# Side-chain replacements in a nanobody designed against a DinB-like protein

An arginine on one helix of the target, a DinB-like domain-containing protein from Chloroflexota, lay where the first and third complementarity-determining regions (CDRs) of a designed nanobody met the surface. All structures and binding effects described here were computed, and none was measured.

Target sequence: MGVGTISNAVYDRIGGVLERALTGLTLEQLTTQPAGPESNPIGWVAWHLARTQDHNYSILLNKPSLWVEKKWHEQFNLPENTGTGNGDSLEIVRAFDPINSDMLLSYFKAARERSREFLDNLTEEDLDSPSPESMRERDQILKVTIARVTGDLMQHIGQIAYIRGLVDEHGWYGA

Starting nanobody: DVQLQASGGGSVQAGGSLRLSCVASQNDTSGYVMGWYRQVPGSQRERVALIGPHIIYYAGSVEGRFTISRDNAKNSIYLQMNNLKPEDSAVYYCRAIYGRSYWGQGTQVTVSS

Structure prediction before any mutation:
């Protein structure tokens, strides 16, 4: 059993929840701010979750991001140099065009292939090795970097699940 | 609830110009992101241009030809469409975003070759 097995299960869980939350949502539902005009819409959070997974795991694999390499920025009609969404102003968040649920899910699935590639090849010896240099301001040790990235994505899927209940009736999750 | 009234559509020859207007019923739209979308039957709505307090966006297909502007005193936005092409033919919809999206009724733009 590989050291990445639990993490892979977490990311697969995130994917399952994301698919259930977004499937069938209209553009209006993806872009509304149901917790108020200063809150994030579900479409933006879903994009941010996929973009963050792509960004972090591409760095961990020492590869260009999928955003650039596979031109996902073109699919979202955004510049190549678009950030991960961290620090985006409310007007940028309000202006964000998620295109549709299928686009968001497709980008997540592509980013998930990056995290799967990294975690499938993770060894016990890797866990205590230094993080990539560009990440060391946050975390010095690889296992801590992986935990932080995983925790961040868990926070975002929790936000998505909450917003989903506000967009439509509760019970979307399977209840 | 915000109501949006779009106007200014019509028929023109290729190379011509049109100016679309959209008036919001809300007295203060200064925090809103507003803009224009277009739709050809059988296709998804396409974002054409957006304007916020500090940002402006244009679709690549219209950049350099279309100009979005905003008059907060009149709670209005405008789209100046120059050098129109047949592929610009569509129903154009005004959108305003603050808490949720509000959509105007469409205005038809038809560009003859």
């Amino acid at each position: 059993m590989g050291v990445g097995t639990i993490s892979n299960a977490v990311y697969d869980r995130i994917g399952g929840v994301l698919e259930r939350a977004l499937t069938g949502l209209t553009l209006e539902q993806l872009t509304t701010q149901p917790a108020g005009p200063e809150s994030n819409p579900i479409g933006w959070v879903a994009w941010h979750l996929a973009r963050t997974q792509d960004h972090n795991y591409s760095i961990l694999l020492n590869k260009p991001s999928l955003w650039v390499e596979k031109k996902w920025h073109e699919q979202f009609n955004l510049p190549e140099n678009t950030g991960t969404g961290n620090g985006d102003s409310l007007e940028i968040v309000r202006a964000f065009d998620p295109i549709n649920s299928d686009m968001l899910l497709s980008y997540f699935k592509a980013a998930r292939e990056r995290s799967r590639e990294f975690l499938d090849n993770l060894t016990e010896e890797d866990l205590d090795s230094p993080s990539p240099e560009s990440m060391r301001e946050r975390d010095q040790i690889l296992k801590v970097t992986i935990a932080r990235v995983t925790g961040d994505l868990m926070q975002h899927i929790g936000q998505i699940a909450y917003i989903r209940g506000l967009v439509d009736e509760h019970g979307w999750y399977g209840a | 609830d915000v109501q949006l009234q779009a106007s200014g559509g019509g028929s023109v020859q290729a190379g011509g110009s049109l100016r679309l207007s959209c008036v919001a019923s809300q007295n203060d739209t200064s925090g809103y992101v507003m803009g224009w979308y277009r739709q050809v039957p059988g296709s998804q709505r396409e974002r054409v241009a957006l304007i916020g307090p500090h940002i402006i966006y244009y679709a690549g297909s219209v950049e350099g030809r279309f100009t979005i502007s905003r008059d907060n005193a009149k709670n209005s936005i405008y789209l100046q469409m120059n050098n129109l092409k047949p592929e610009d033919s569509a129903v154009y919809y005004c959108r305003a975003i603050y808490g949720r999206s509000y959509w105007g009724q469409g205005t038809q733009v038809t560009v003859s070759s």

Residues are numbered sequentially along each chain, without an antibody scheme. That arginine, target R94, initially contacted binder G31, V33, I97 and Y98. CDR2 gathered around target E91, I92 and A95, while CDR3 reached target T31, T32, Q33 and P37. From the binder framework, R47 hydrogen-bonded to the target A95 backbone and W103 to target E28. All replacements were in the binder, each made on the best design so far, called the working design.

## 1. V33I/R95G

Binder V33 rested against target E91, R94 and A95, and binder R95 hydrogen-bonded to target T31. Relative to the working design, V33I/R95G made the predicted interaction much weaker. No reliable complex emerged. Glycine cannot supply the side-chain bond to T31, although the larger isoleucine may also have contributed.

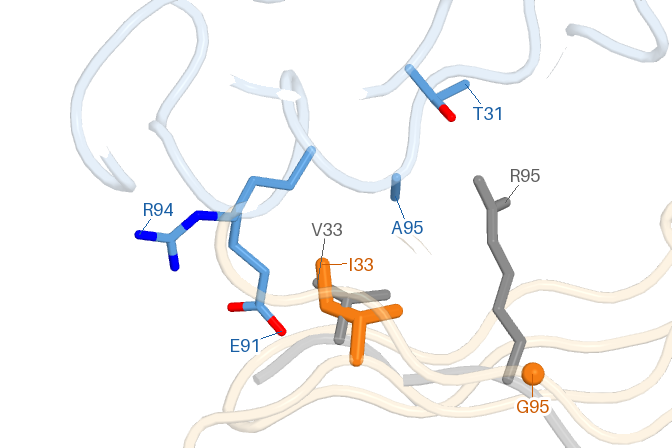
V33I/R95G, with old side chains in gray, new ones in orange and target T31, E91, R94 and A95 in blue. In every panel, a dashed line is a polar contact in that particular model; the text goes by what most predictions agree on, which may be fewer bonds.

## 2. G52Y/I97G/Y98L

Binder G52 grazed target E91, I97 lay against target R94, and Y98 met both R94 and target P37. Together, these replacements greatly weakened predicted binding. The binder could not be placed with confidence. Reduced cover over R94 and crowding at position 52 were both plausible causes.

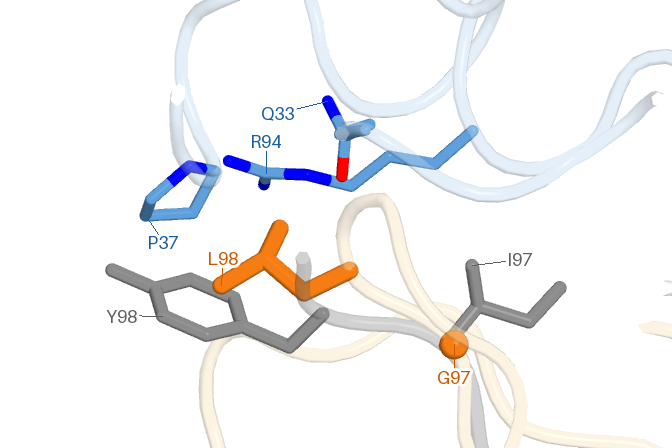
Y98L/I97G superimposed on the earlier design's pose, with target Q33, P37 and R94.

## 3. Y98G/R100Q

Binder Y98 contacted target P37 and R94, whereas R100 only brushed target T32 and Q33. Predicted affinity after Y98G/R100Q was sharply reduced, and the binding geometry was uncertain. Aromatic rings pack well against proline and arginine, so losing the tyrosine was the likelier cause.

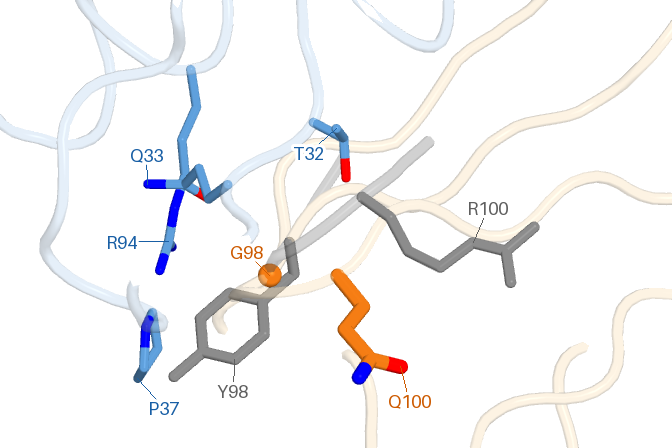
Y98G/R100Q beside target T32, Q33, P37 and R94.

## 4. G52Y/Y57K/S101T

Binder G52, Y57 and S101 lightly touched target E91, N77 and T31, respectively. G52Y/Y57K/S101T made computed binding much weaker and yielded no dependable pose. As in variant 2, tyrosine may have disturbed a CDR2 loop that relied on glycine's small size or backbone freedom.

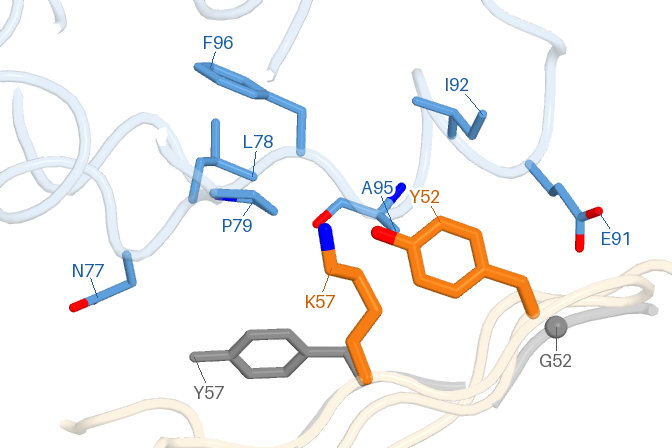
G52Y/Y57K superimposed on the earlier design's pose, near target N77, E91, I92 and A95.

## 5. Y57R/G99Q/R100Y

Binder G99 formed backbone hydrogen bonds with target T32 and Q33. R100 skimmed the same pair, and Y57 skimmed target N77. Relative to the working design, Y57R/G99Q/R100Y made the predicted interaction stronger, and all three replacements were carried forward.

Q99 kept backbone bonds to both partners, added a side-chain bond to the Q33 backbone and lay along target Q33, G36 and P37. R57 and Y100 remained peripheral. Binder Q44 gained a bond to target N100, W103 met target L27, and R47 switched from the target A95 backbone to that of N77, while binder G31 and V33 released target R94. Glutamine's fit along the target loop plausibly helped, although it was not tested alone.

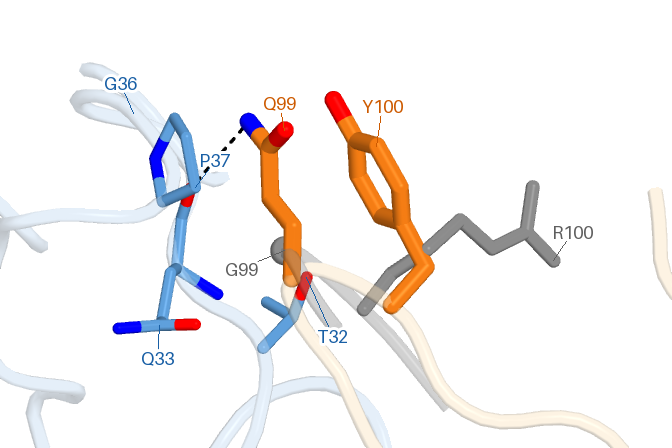
G99Q/R100Y beside target T32, Q33, G36 and P37.

## 6. I97R/Q99Y/Y100R

Binder I97 leaned on target R94, Q99 gripped the loop around target Q33, and Y100 grazed target T32. These replacements greatly weakened modelled binding. R97 bonded to the backbone of target R94 and F96, but Y99 lacked glutamine's side-chain bond and its contact with target G36. Those losses, or added positive charge beside R94, may have outweighed the gains.

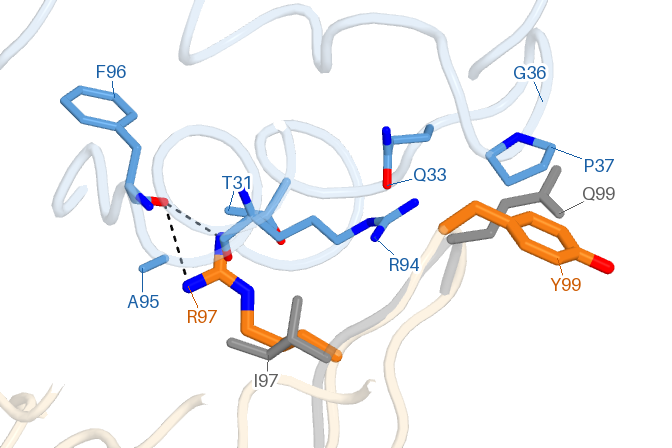
Q99Y/I97R with target T31, Q33, G36, P37, R94, A95 and F96.

## 7. R57K/R95K/I97T

Binder R57 loosely bordered target L78, I92, A95 and F96, R95 bonded to target T31, and I97 contacted target R94. Expected affinity after R57K/R95K/I97T fell steeply, and no trustworthy pose was obtained. Both lysines preserved charge, so the loss may have reflected arginine's reach and bonding geometry, or isoleucine's nonpolar bulk.

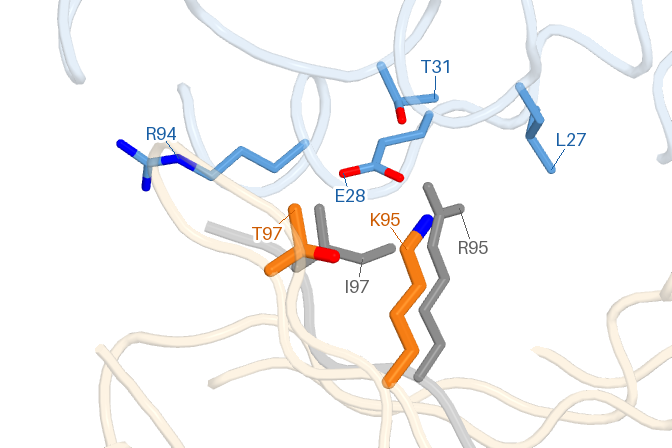
R95K/I97T near target L27, E28, T31 and R94.

## 8. V33T/R57H

Binder V33 sat against target E91 and A95, with R57 at the interface margin. V33T/R57H made predicted binding essentially no different, and the working design was retained. T33 only brushed target R94, and H57 target A95. Binder Y37 and Y98 gained packing on target L27 and P37, respectively, while I97 lost R94. Small gains and losses may have cancelled.

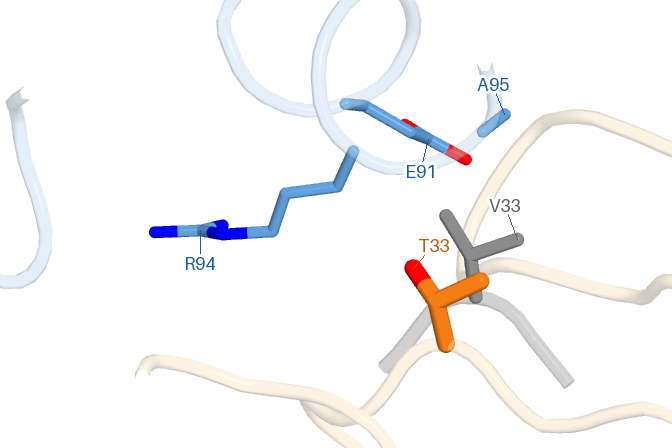
V33T beside target E91, R94 and A95.

## 9. P53E/Y98Q/S101Y

Binder P53 abutted target E91, Y98 covered target R94, and S101 lightly touched target E28 and T31. Relative to the working design, P53E/Y98Q/S101Y made the computed interaction far weaker. With no reliable structure, repulsion between the new glutamate and target E91, loss of the Y98 ring and bulk at position 101 all remained possible explanations.

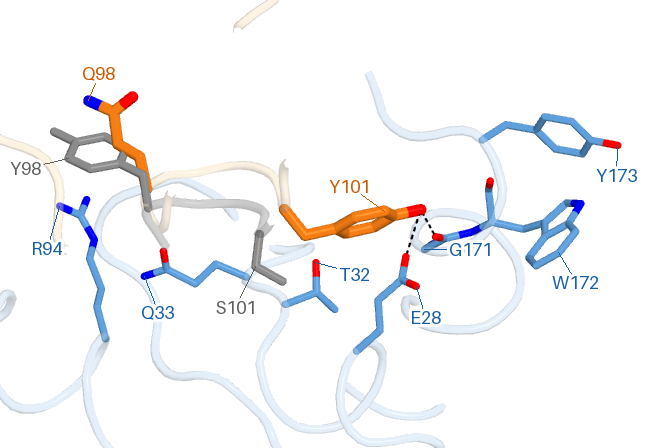
S101Y/Y98Q with target E28, T32, Q33, R94 and W172.

## 10. L50D/P53G/Y100L

Binder L50 and P53 rested on target A95 and E91, respectively, and Y100 skimmed target T32. This combination severely weakened predicted binding and left the binder's placement unresolved. Aspartate is a poor partner for an alanine methyl group, and exchanging proline for glycine may have loosened CDR2.

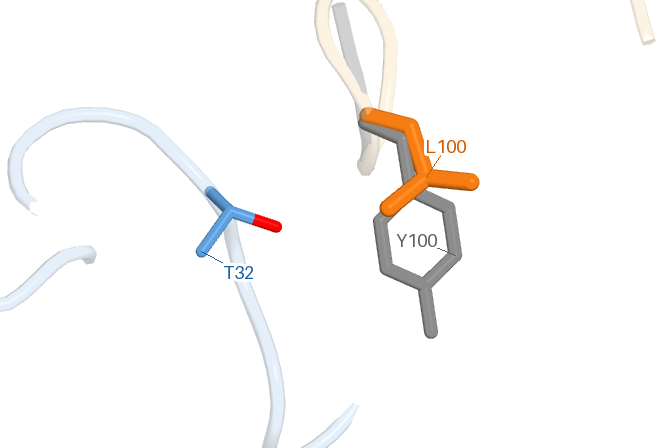
Y100L superimposed on the earlier design's pose, beside target T32.

## 11. V33Y/R57M

Binder V33 contacted target E91 and A95, while R57 made glancing contacts around target I92 and A95. Predicted affinity after V33Y/R57M was reduced. Y33 added a bond to the E91 backbone and packing on target R94, and M57 settled against A95. However, binder P53 lost its packing on E91 and H54 its side-chain bond, suggesting that the large ring disturbed the hold of CDR2.

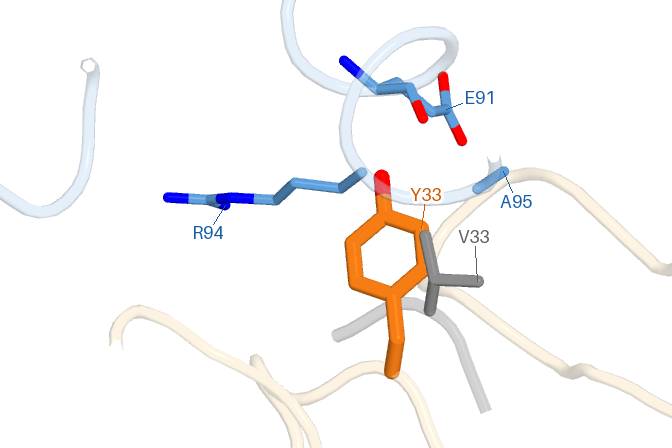
V33Y beside target E91, R94 and A95.

## 12. H54Q/S101G

Binder H54 held target E91 through packing and through backbone and side-chain hydrogen bonds, while S101 grazed target E28 and T31. H54Q/S101G made modelled binding much weaker. Q54 kept only the backbone bond, and binder Q44 and Q99 lost side-chain bonds to the target, although R47 gained a salt bridge with target D97. A looser hold on E91 probably contributed, perhaps alongside flexibility from G101.

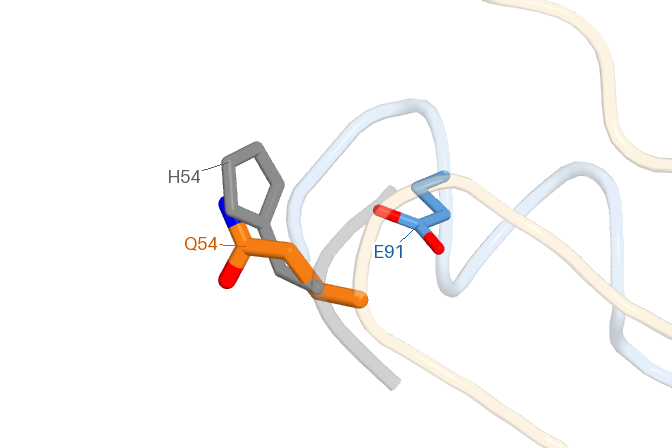
H54Q beside target E91.

## 13. T29V/G31D/H54T

Binder T29 and G31 had no persistent target contact, whereas H54 bonded to and packed against target E91. Relative to the working design, T29V/G31D/H54T made the predicted interaction stronger, and this variant took its place.

T54 preserved the backbone and side-chain bonds to E91 without the packing, and V29 and D31 stayed clear of the target. Binder V33 regained target R94, and R47 returned to the target A95 backbone. A compact hydroxyl donor suits a carboxylate, but the contacts did not establish which replacement helped.

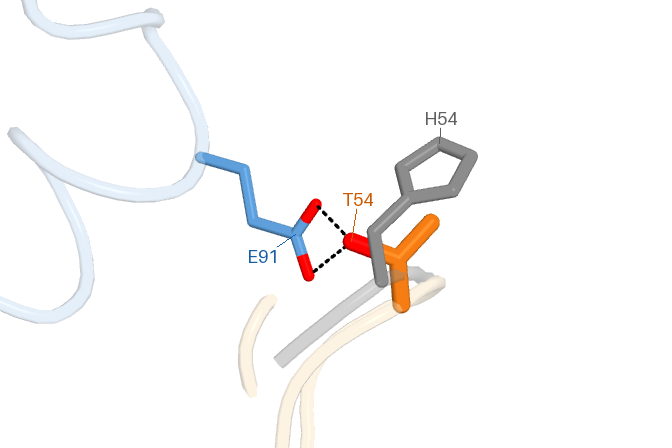
H54T beside target E91.

## 14. I56T/I97Q

Binder I56 made no lasting target contact, and I97 lay against target R94. The pair strengthened predicted binding and was carried forward. Q97 hydrogen-bonded to the R94 backbone, while T56 stayed out of contact. Binder Y98 gained a backbone bond to R94 and W103 a bond to target E28, although R95 lost packing on target L27. A neutral amide may have satisfied the target backbone without the charge that R97 brought in variant 6, but an indirect effect of T56 remained possible.

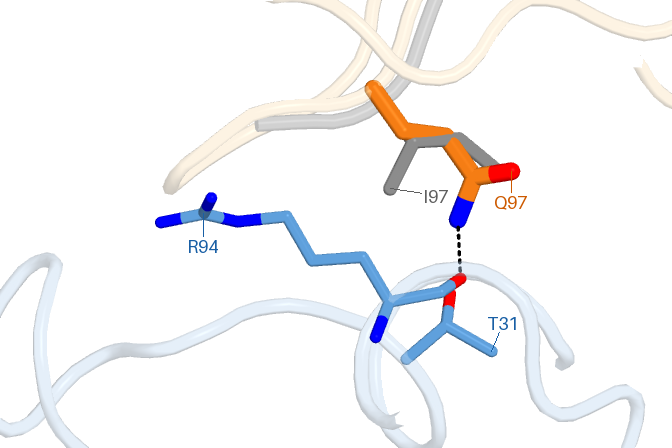
I97Q near target T31 and R94.

## 15. G52H/Y58N/Y100R

Binder G52 and Y58 brushed target E91 and N77, respectively, and Y100 now rested on target T32. Computed affinity after G52H/Y58N/Y100R was greatly reduced, and no credible pose emerged. Enlarging position 52 may again have strained CDR2, although two tyrosines were also lost.

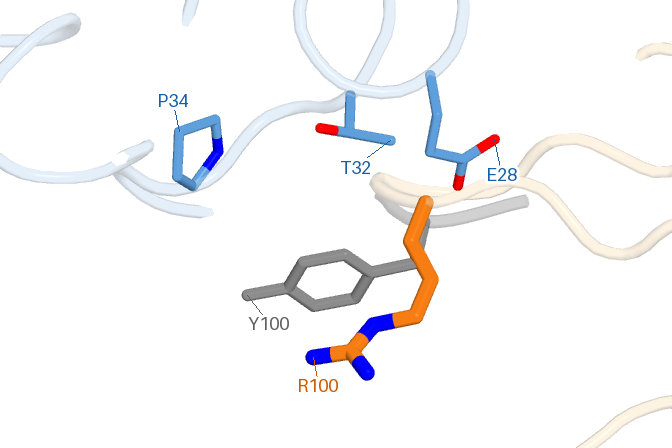
Y100R superimposed on the earlier design's pose, with target E28, T32 and P34.

## 16. G52N/Y98V/Y100F

Binder G52 grazed target E91, Y98 engaged target R94 through packing and a backbone bond, and Y100 contacted target T32. G52N/Y98V/Y100F made predicted binding far weaker. V98 scarcely reached target Q33 and R94, and F100 shifted onto target P34 and W172. N52 stayed marginal, while binder P53 lost its packing and T54 its backbone bond with E91. Loosening at both R94 and E91 was the likely cause.

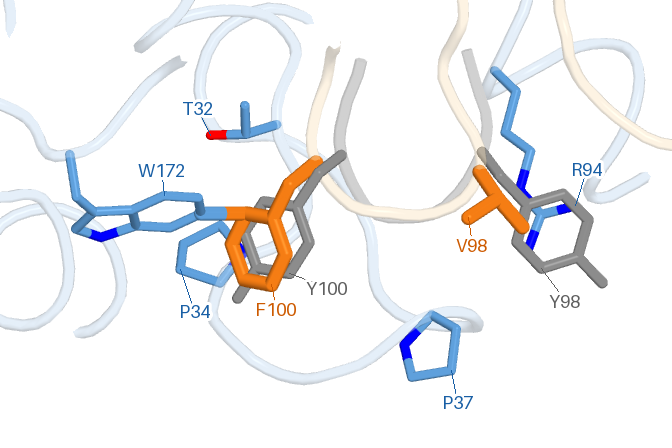
Y100F/Y98V with target T32, P34, P37, R94 and W172.

## The resulting design and the target's preferences

Variant 14 was the best design overall, with far stronger predicted binding than the starting nanobody and a confidently modelled interface. It carried T29V/G31D/H54T/I56T/Y57R/I97Q/G99Q/R100Y.

Final nanobody: DVQLQASGGGSVQAGGSLRLSCVASQNDVSDYVMGWYRQVPGSQRERVALIGPTITRYAGSVEGRFTISRDNAKNSIYLQMNNLKPEDSAVYYCRAQYQYSYWGQGTQVTVSS

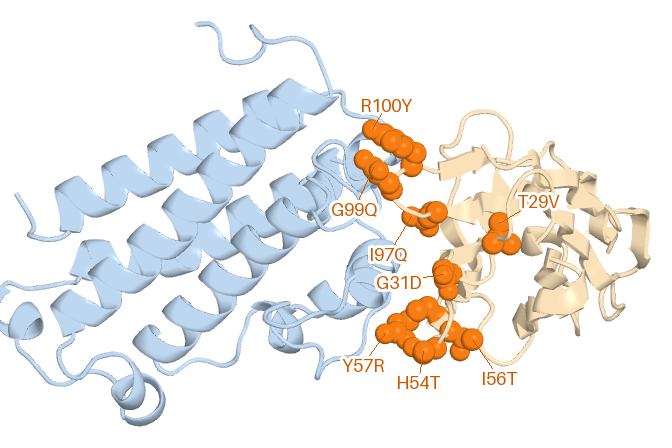
The final complex, with the target in pale blue, the binder in pale orange and side chains differing from the start as orange spheres.

The predictions favored neutral hydrogen-bonding side chains on the binder: glutamine at 99 along the target Q33 loop, glutamine at 97 against the target R94 backbone, and threonine at 54 facing target E91. They also favored keeping aromatic Y98 over R94, long, charged R95 toward target E28 and T31, Y100 on target T32, and a compact CDR2 with G52 and nonpolar L50, P53 and I55 against the helix bearing E91. Binder framework residues Y37, Q44, R47 and W103 extended the interface, and position 33 accepted a small valine or threonine.

The predictions disfavored variants that enlarged binder position 33 or 52, removed Y98 or R95, loosened the hold on target E91, introduced acids at 50 or 53, or placed arginine at 97. Because every variant combined replacements, these preferences for individual positions remained inferences.